Target, a DUF4440 domain-containing protein from Paenibacillus: MKHLLLLLAWLLAIQPVTTPEAVAKPAHANQAAPNHFPSKVSLLTHAFEKLMALEPSLDSKMQFISLDWQMTDWKLSEDERNELIEHFHTKYGVEILFDSYHQLKEKNKQDPKTNSLYGILLNIEKLEIHSPESVTVIGGKYRSPLGAAGFTATWKKTKDGWEVVKVTDHWIS

Starting nanobody (VHH), numbered sequentially along the chain: QVQLQESGGGLVQAGGSLRLSCAASGSISSLFRMTWYRQAPGKQREWVATMFSGGIIFYASSVEGRFTLSRDNAKNTVYLQMNSLKPEDTAVYYCNLFQGFVEYWGQGTQVTVSS

Predicted complex (target, then binder):
């Protein structure tokens, strides 16, 4: 996006008005690292998409995609969660959930005969924040007792948003 | 170069408990699948439970509620806690590790449940 450079060039109002020491911001404004991300939603969307792309044979007859990052400390607003729903529902045409594996079982989203989920669980297990511009993601895509895939990968923030710059490990079950 | 060693099998009366261990030696990936299978005499090998590296666990319907998987990362060991054992649980139990596109098997541990 070239519009960020325009903001830096002449938005007298925005950046200087948000002075570093006395800015009246939400409680999160005191955290330098979170304020330097383009948005948490953007990184999570990219990470879940990369997980979803693993092993497409798992997608057969899926009824939902569940996006789970509950093991992390990251929280999304209702609007940010709606962005995730809109993105994945538009692209994949199935129900989008925010349930963990345990919650999916409680909701009877697992076939008792095969022990397979009726859909896909995408789980981000860990976010290792190296800097405001560099995050390593550990996560997996799960369908069944033997049907899963996962990776460890590093994202870097660029002027164009978050991009994967390194995949340290991956596997298909 | 991973070697798996099962232990904890034995003879137990119906209704009893056993805890199986699967200890892995060698390099364990941060991404893996650990699976327990069992095989009774004259029967096909049967899937029992799977743990994925992310802590997601699947159980066969015949054991769910009675068997529990857990792991100790410091010891590279996965445990299968077996409660409320029945004679039909009698089998050789095998652990299986899948990582790096390679499958590793233990040699098995016998579990015998008497009525």
């Amino acid at each position: 996006m070239k519009h960020l450079l325009l903001l830096l060039a002449w938005l007298l109002a925005i950046q200087p008005v948000t002075t570093p020491e006395a800015v009246a911001k939400p409680a999160h404004a005191n955290q330098a690292a979170p304020n330097h991300f383009p948005s948490k939603v953007s990184l999570l969307t990219h990470a879940f998409e990369k997980l979803m792309a693993l092993e497409p044979s798992l997608d057969s007859k899926m009824q939902f995609i569940s996006l789970d990052w509950q093991m992390t400390d990251w929280k999304l607003s209702e609007d940010e969660r709606n962005e995730l729903i809109e993105h994945f529902h538009t692209k994949y045409g199935v129900e989008i959930l925010f349930d963990s594996y345990h919650q999916l079982k409680e909701k009877n989203k697992q076939d008792p005969k095969t022990n397979s989920l009726y859909g896909i669980l995408l789980n981000i297990e860990k976010l290792e924040i190296h800097s405001p511009e560099s995050v390593t993601v550990i996560g997996g895509k799960y369908r069944s007792p033997l049907g899963a895939a996962g990776f460890t990968a590093t994202w870097k923030k660029t002027k164009d948003g978050w991009e994967v710059v390194k995949v340290t490990d991956h596997w298909i079950s | 170069q991973v070697q798996l060693q099962e232990s904890g099998g034995g003879l137990v009366q119906a209704g009893g408990s056993l805890r199986l261990s699967c200890a892995a030696s060698g390099s364990i990936s941060s991404l893996f699948r650990m699976t327990w299978y069992r095989q009774a005499p004259g029967k096909q090998r049967e899937w029992v439970a799977t743990m994925f590296s992310g802590g997601i666990i699947f159980y066969a319907s015949s054991v769910e509620g009675r068997f529990t998987l857990s792991r100790d990362n410091a010891k590279n060991t996965v445990y299968l806690q077996m409660n409320s054992l029945k004679p039909e649980d009698t089998a050789v139990y095998y652990c299986n590790l899948f990582q790096g596109f390679v499958e590793y098997w233990g040699q098995g541990t016998q579990v015998t449940v008497s009525s």

Structures and binding effects alike were predicted in silico rather than measured.

## Trial 1: S30N

For the S30N variant, the predicted strength of binding stayed about the same. In CDR1, S30 had only grazed target T152 and D169, and asparagine grazed D169 alone, so there was probably little to gain or lose. The parent sequence was kept.

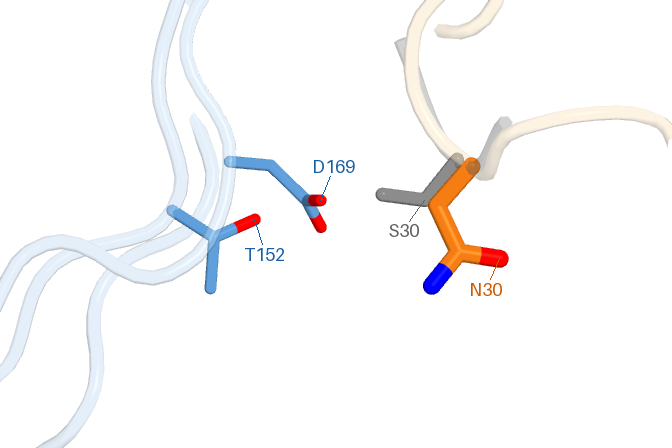
S30N beside target T152 and D169, with the old side chain gray, the new one orange and target residues blue. Throughout, dashed lines are the polar contacts of just the one model drawn; a bond that most other predictions lack is treated as absent in the text.

## Trial 2: I57L and F101H

Under I57L and F101H, predicted affinity for the target went up. CDR2 position 57 kept its backbone hydrogen bond to target Y101. In CDR3, F101 had brushed target H170, W171 and I172, and histidine brushed only H170 and I172. These contacts did not explain the gain or show which mutation caused it. Both were carried forward.

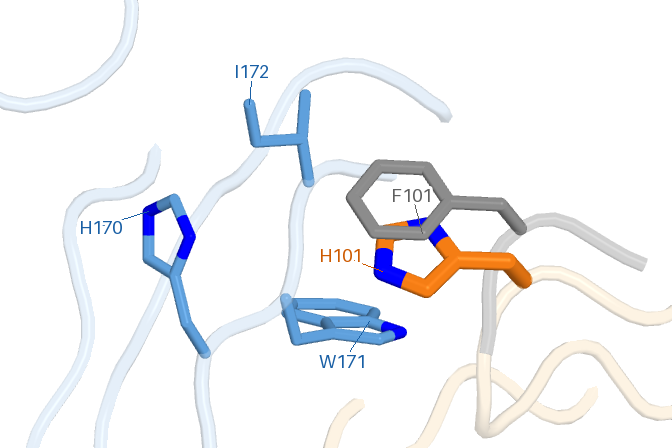
F101H with target H170, W171 and I172.

## Trial 3: F52H and L57I

With F52H and L57I, the binder was predicted to bind the target less readily. In CDR2, F52 had packed against target Y142, P145, L146, A148 and W171. Histidine lost L146 but hydrogen-bonded to target S173 and the backbone of S144 and P145. Meanwhile, binder positions 29, 33 and 57 lost their respective hydrogen bonds to target D169, S173 and Y101. A polar ring may suit this largely hydrophobic patch less well, although the reversion at 57 could have contributed. Neither mutation was kept.

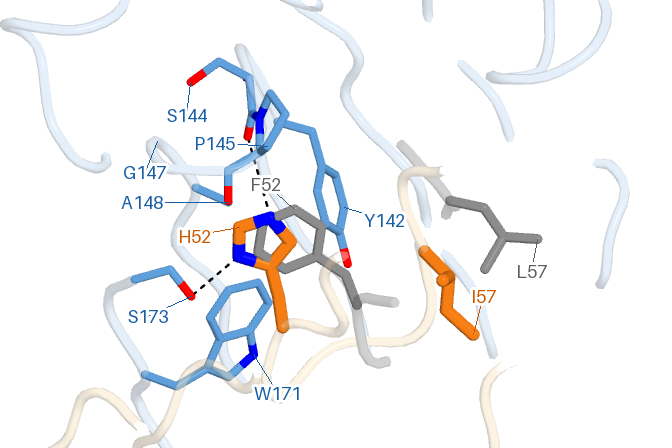
F52H and L57I with target Y142, S144, P145, W171 and S173.

## Trial 4: R33Y and S53F

For the R33Y and S53F variant, computed binding strength shrank sharply, and the binder could not be placed reliably. In the parent sequence, CDR1 residue R33 lay against target L146 and W171 and hydrogen-bonded to S173, while the backbone of CDR2 residue S53 bonded to target Y142. Either new ring may have crowded the interface. Both were dropped.

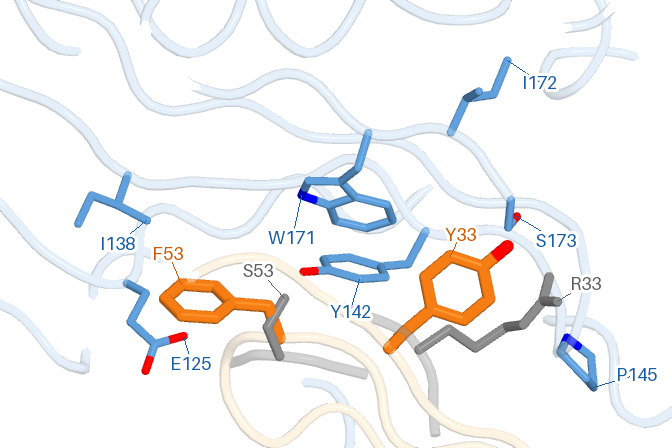
R33Y and S53F with target E125, Y142, W171 and S173.

## Trial 5: S53N and I56L

Under S53N and I56L, modelled affinity went down. N53 formed a hydrogen bond to target E125 in place of serine's backbone bond to Y142. Also in CDR2, L56 kept isoleucine's packing against target Y101 and Y142 and added L121. The lost bond may have outweighed the additions, but neither mutation was tried alone. The parent sequence stood.

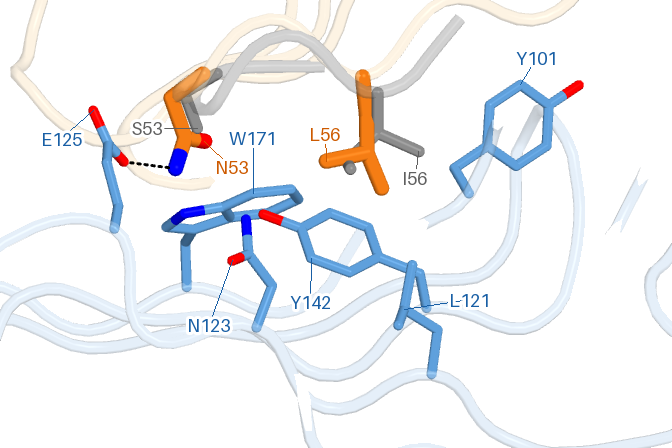
S53N and I56L with target Y101, L121, E125 and Y142.

## Trial 6: S29T and F52N

Carrying S29T and F52N, the binder was expected to bind far less readily, and no dependable complex emerged. In the parent sequence, CDR1 residue S29 hydrogen-bonded to target D169, and F52 sat among target Y142, P145, L146, A148 and W171. A small polar amide would probably fill that space poorly, though S29T may also have hurt. Both mutations were discarded.

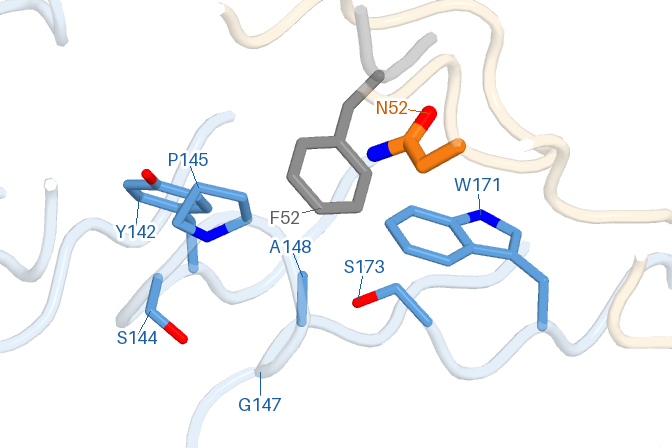
F52N with target Y142, P145, A148 and W171.

## Trial 7: R33K and G54V

For the R33K and G54V variant, predicted binding strength fell steeply. Lysine kept the hydrogen bond to target S173 but not arginine's packing against L146 and W171. In CDR2, valine lost glycine's backbone bond to target E125. Binder S29 and T50 also lost hydrogen bonds, to target D169 and P145. The fit may have depended on arginine's flat guanidinium group, glycine's backbone freedom, or both. Neither mutation was retained.

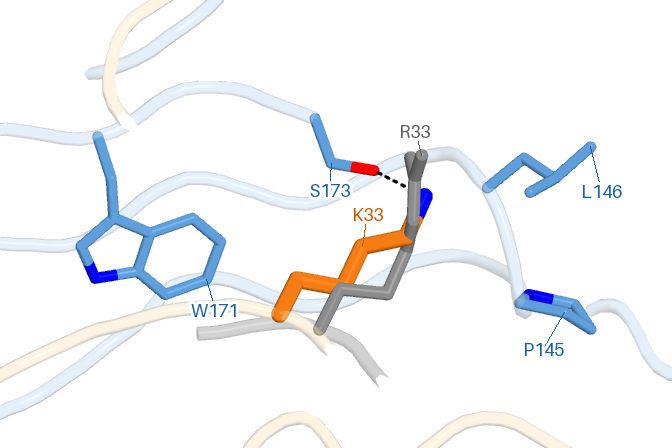
R33K with target P145, L146, W171 and S173.

## Trial 8: F98V

Under F98V, computed affinity rose. This CDR3 position gave up its packing against target S173 and only skimmed I172. Elsewhere, binder L31 gained packing with target I138, and binder I56 with target L121 and N123. Removing the bulky ring may have let the other loops settle closer. F98V entered the parent sequence.

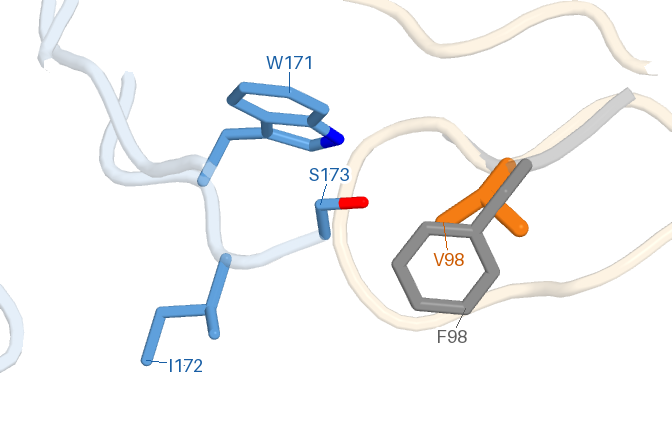
F98V with target W171, I172 and S173.

## Trial 9: G55H

With G55H, the binder was predicted to bind the target more readily. The CDR2 glycine had made no stable contact, whereas histidine packed against target M71 and hydrogen-bonded to E125. Binder G54 lost its backbone bond to that glutamate, and binder S53 now bonded to target Y142 through its side chain instead of its backbone. Imidazole probably suited the spot by offering both a flat face for methionine and a donor for the carboxylate. The mutation was carried forward.

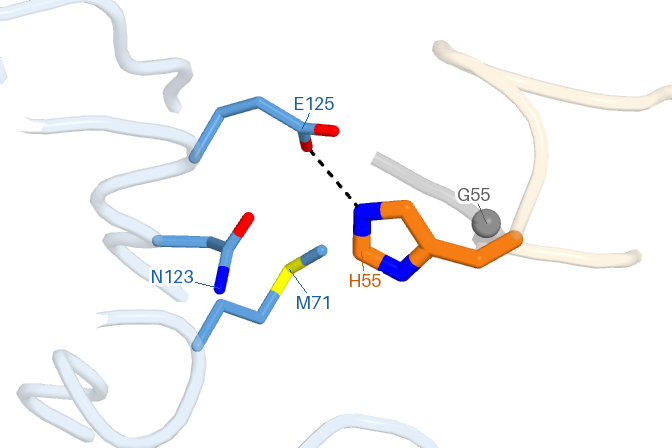
G55H with target M71, N123 and E125.

## Trial 10: L57A

For the L57A variant, modelled binding strength shrank. The backbone hydrogen bond to target Y101 survived, and other binder residues even gained contacts, so the contacts did not explain the decline. A larger side chain may have helped hold CDR2 in shape. Leucine stayed.

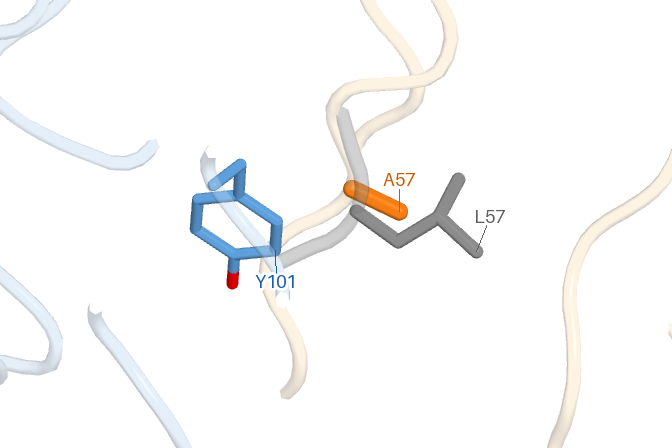
L57A with target Y101.

## Trial 11: T50F and F52Y

Under T50F and F52Y, predicted affinity went far down, leaving no trustworthy binding arrangement. CDR2 residue T50 had packed against target P145 and hydrogen-bonded to its backbone, and binder F52 had touched the same proline within its hydrophobic patch. Both replacements added bulk there, and T50F removed the bonding hydroxyl, so crowding or the lost bond could have been responsible. Neither mutation was kept.

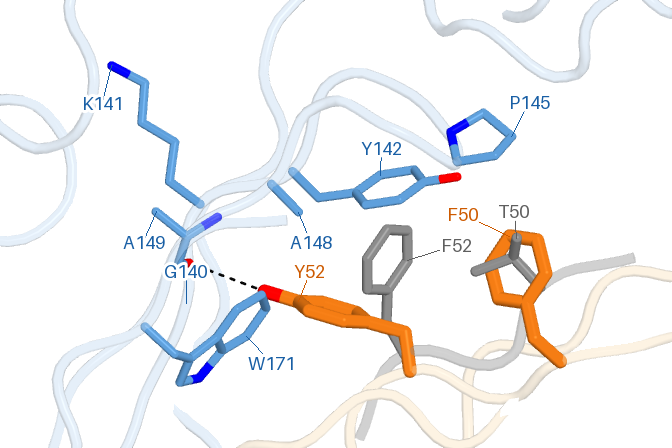
T50F and F52Y with target Y142, P145, A148 and W171.

## Trial 12: T50I

Given T50I, the binder was expected to bind much less readily. Isoleucine still packed against target P145 but could not hydrogen-bond to its backbone. Binder S29 also lost its bond to target D169, and binder R33 and W47 lost packing with target L146 and N115, respectively. Together with the previous trial, this suggested that threonine's small size and hydroxyl helped seat the wider interface. Threonine was retained.

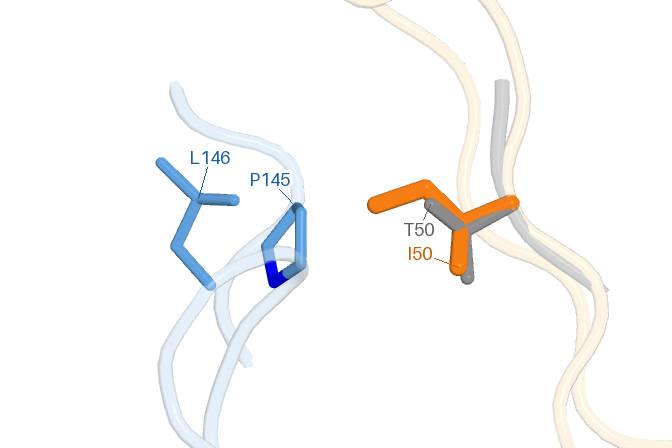
T50I with target P145 and L146, the old binder laid onto the new pose.

## Trial 13: L57P

For the L57P variant, computed binding strength dropped greatly. Proline kept the backbone hydrogen bond to target Y101 and added packing against it. However, binder T50 and F52 lost packing with target P145 and L146, respectively, and binder S53 lost its bond to target Y142. Proline's constrained backbone may have distorted CDR2. The parent sequence was unchanged.

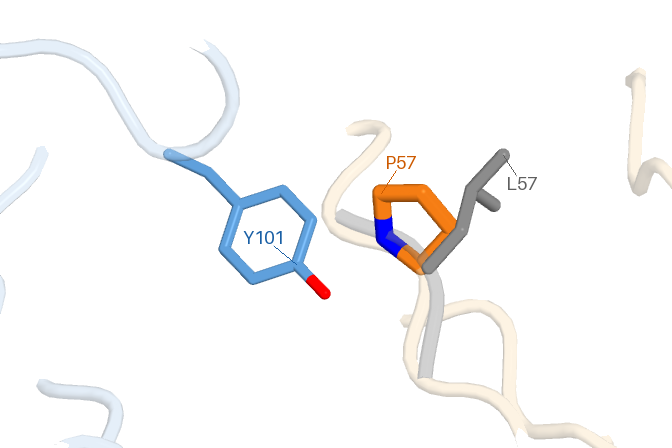
L57P with target Y101.

## Trial 14: R33V

Under R33V, modelled affinity fell sharply, and the binder's placement became uncertain. Valine was probably too short to replace arginine against target L146, and its side chain could not hydrogen-bond to target S173. Unlike the paired tyrosine and lysine trials, this one tied a large loss to position 33 alone. Arginine stayed.

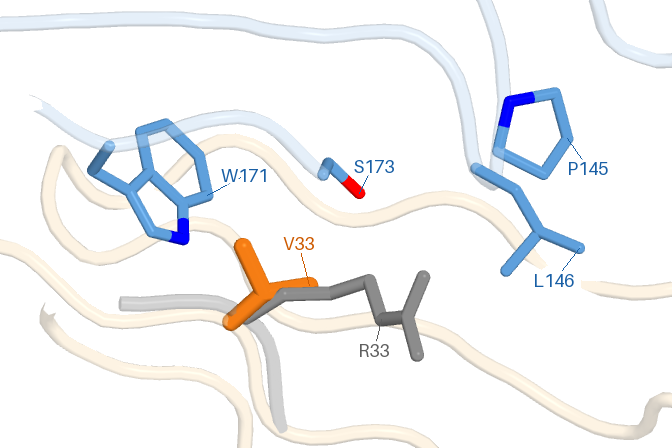
R33V with target P145, L146, W171 and S173, the variant laid onto the earlier design's pose.

## Trial 15: F32D

With F32D, the binder was predicted to bind far less readily. F32 had only brushed target W171, and aspartate made no lasting contact. Binder S29 lost its bond to target D169, and binder L31 and F52 lost packing with target G150 and L146, respectively. The ring may have supported CDR1 from within, or the new charge may have been repelled by target D169. The mutation was dropped.

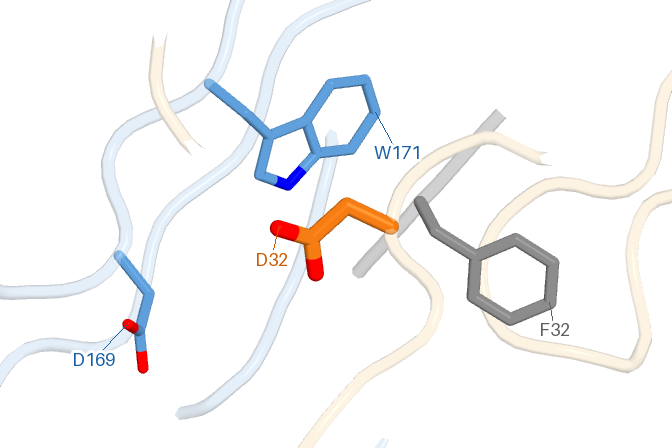
F32D with target D169 and W171.

## Final design

The best design combined I57L, F101H, F98V and G55H. It had a confidently modelled interface and was predicted to bind far better than the starting nanobody.

Final sequence: QVQLQESGGGLVQAGGSLRLSCAASGSISSLFRMTWYRQAPGKQREWVATMFSGHILFYASSVEGRFTLSRDNAKNTVYLQMNSLKPEDTAVYYCNLVQGHVEYWGQGTQVTVSS

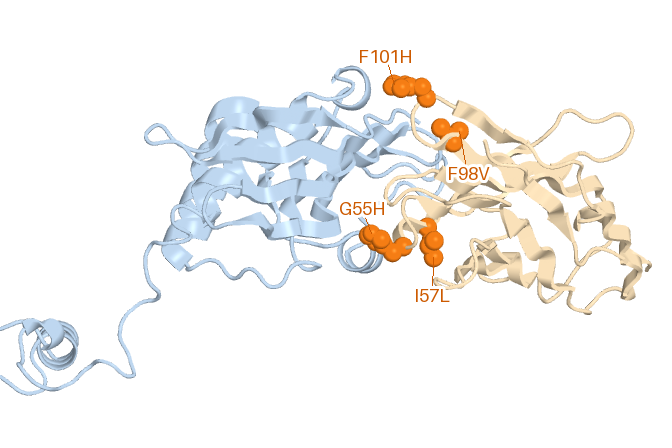
The final complex, with the target pale blue, the binder pale orange and side chains that differ from the start as orange spheres.

## What the predictions favored

CDR1 and CDR2 carried most of the interface. At its center, the predictions favored arginine at binder position 33, reaching target L146 and S173, and a small hydroxyl-bearing threonine at 50, bonding to the backbone of target P145. A nonpolar aromatic ring at 52 appeared to suit the patch between target Y142 and W171, although it was never mutated alone. Binder L31, W47, I56 and F58 supplied surrounding packing, and binder E64 formed a salt bridge with target K105.

Around that center, the predictions favored histidine at 55, facing target M71 and E125, and valine over phenylalanine at 98. In the final complex, V98 made a backbone hydrogen bond to target W171, and binder H101 bonded to the backbone of target H170 and packed against I172. H101 earned its place only jointly with L57, which itself outperformed alanine and proline.

The clearest changes to avoid were a short nonpolar residue at 33, a larger hydrophobic one at 50, proline at 57 and aspartate at 32. Paired mutations also argued, less directly, against polar replacements at 52 and added bulk at 53 or 54.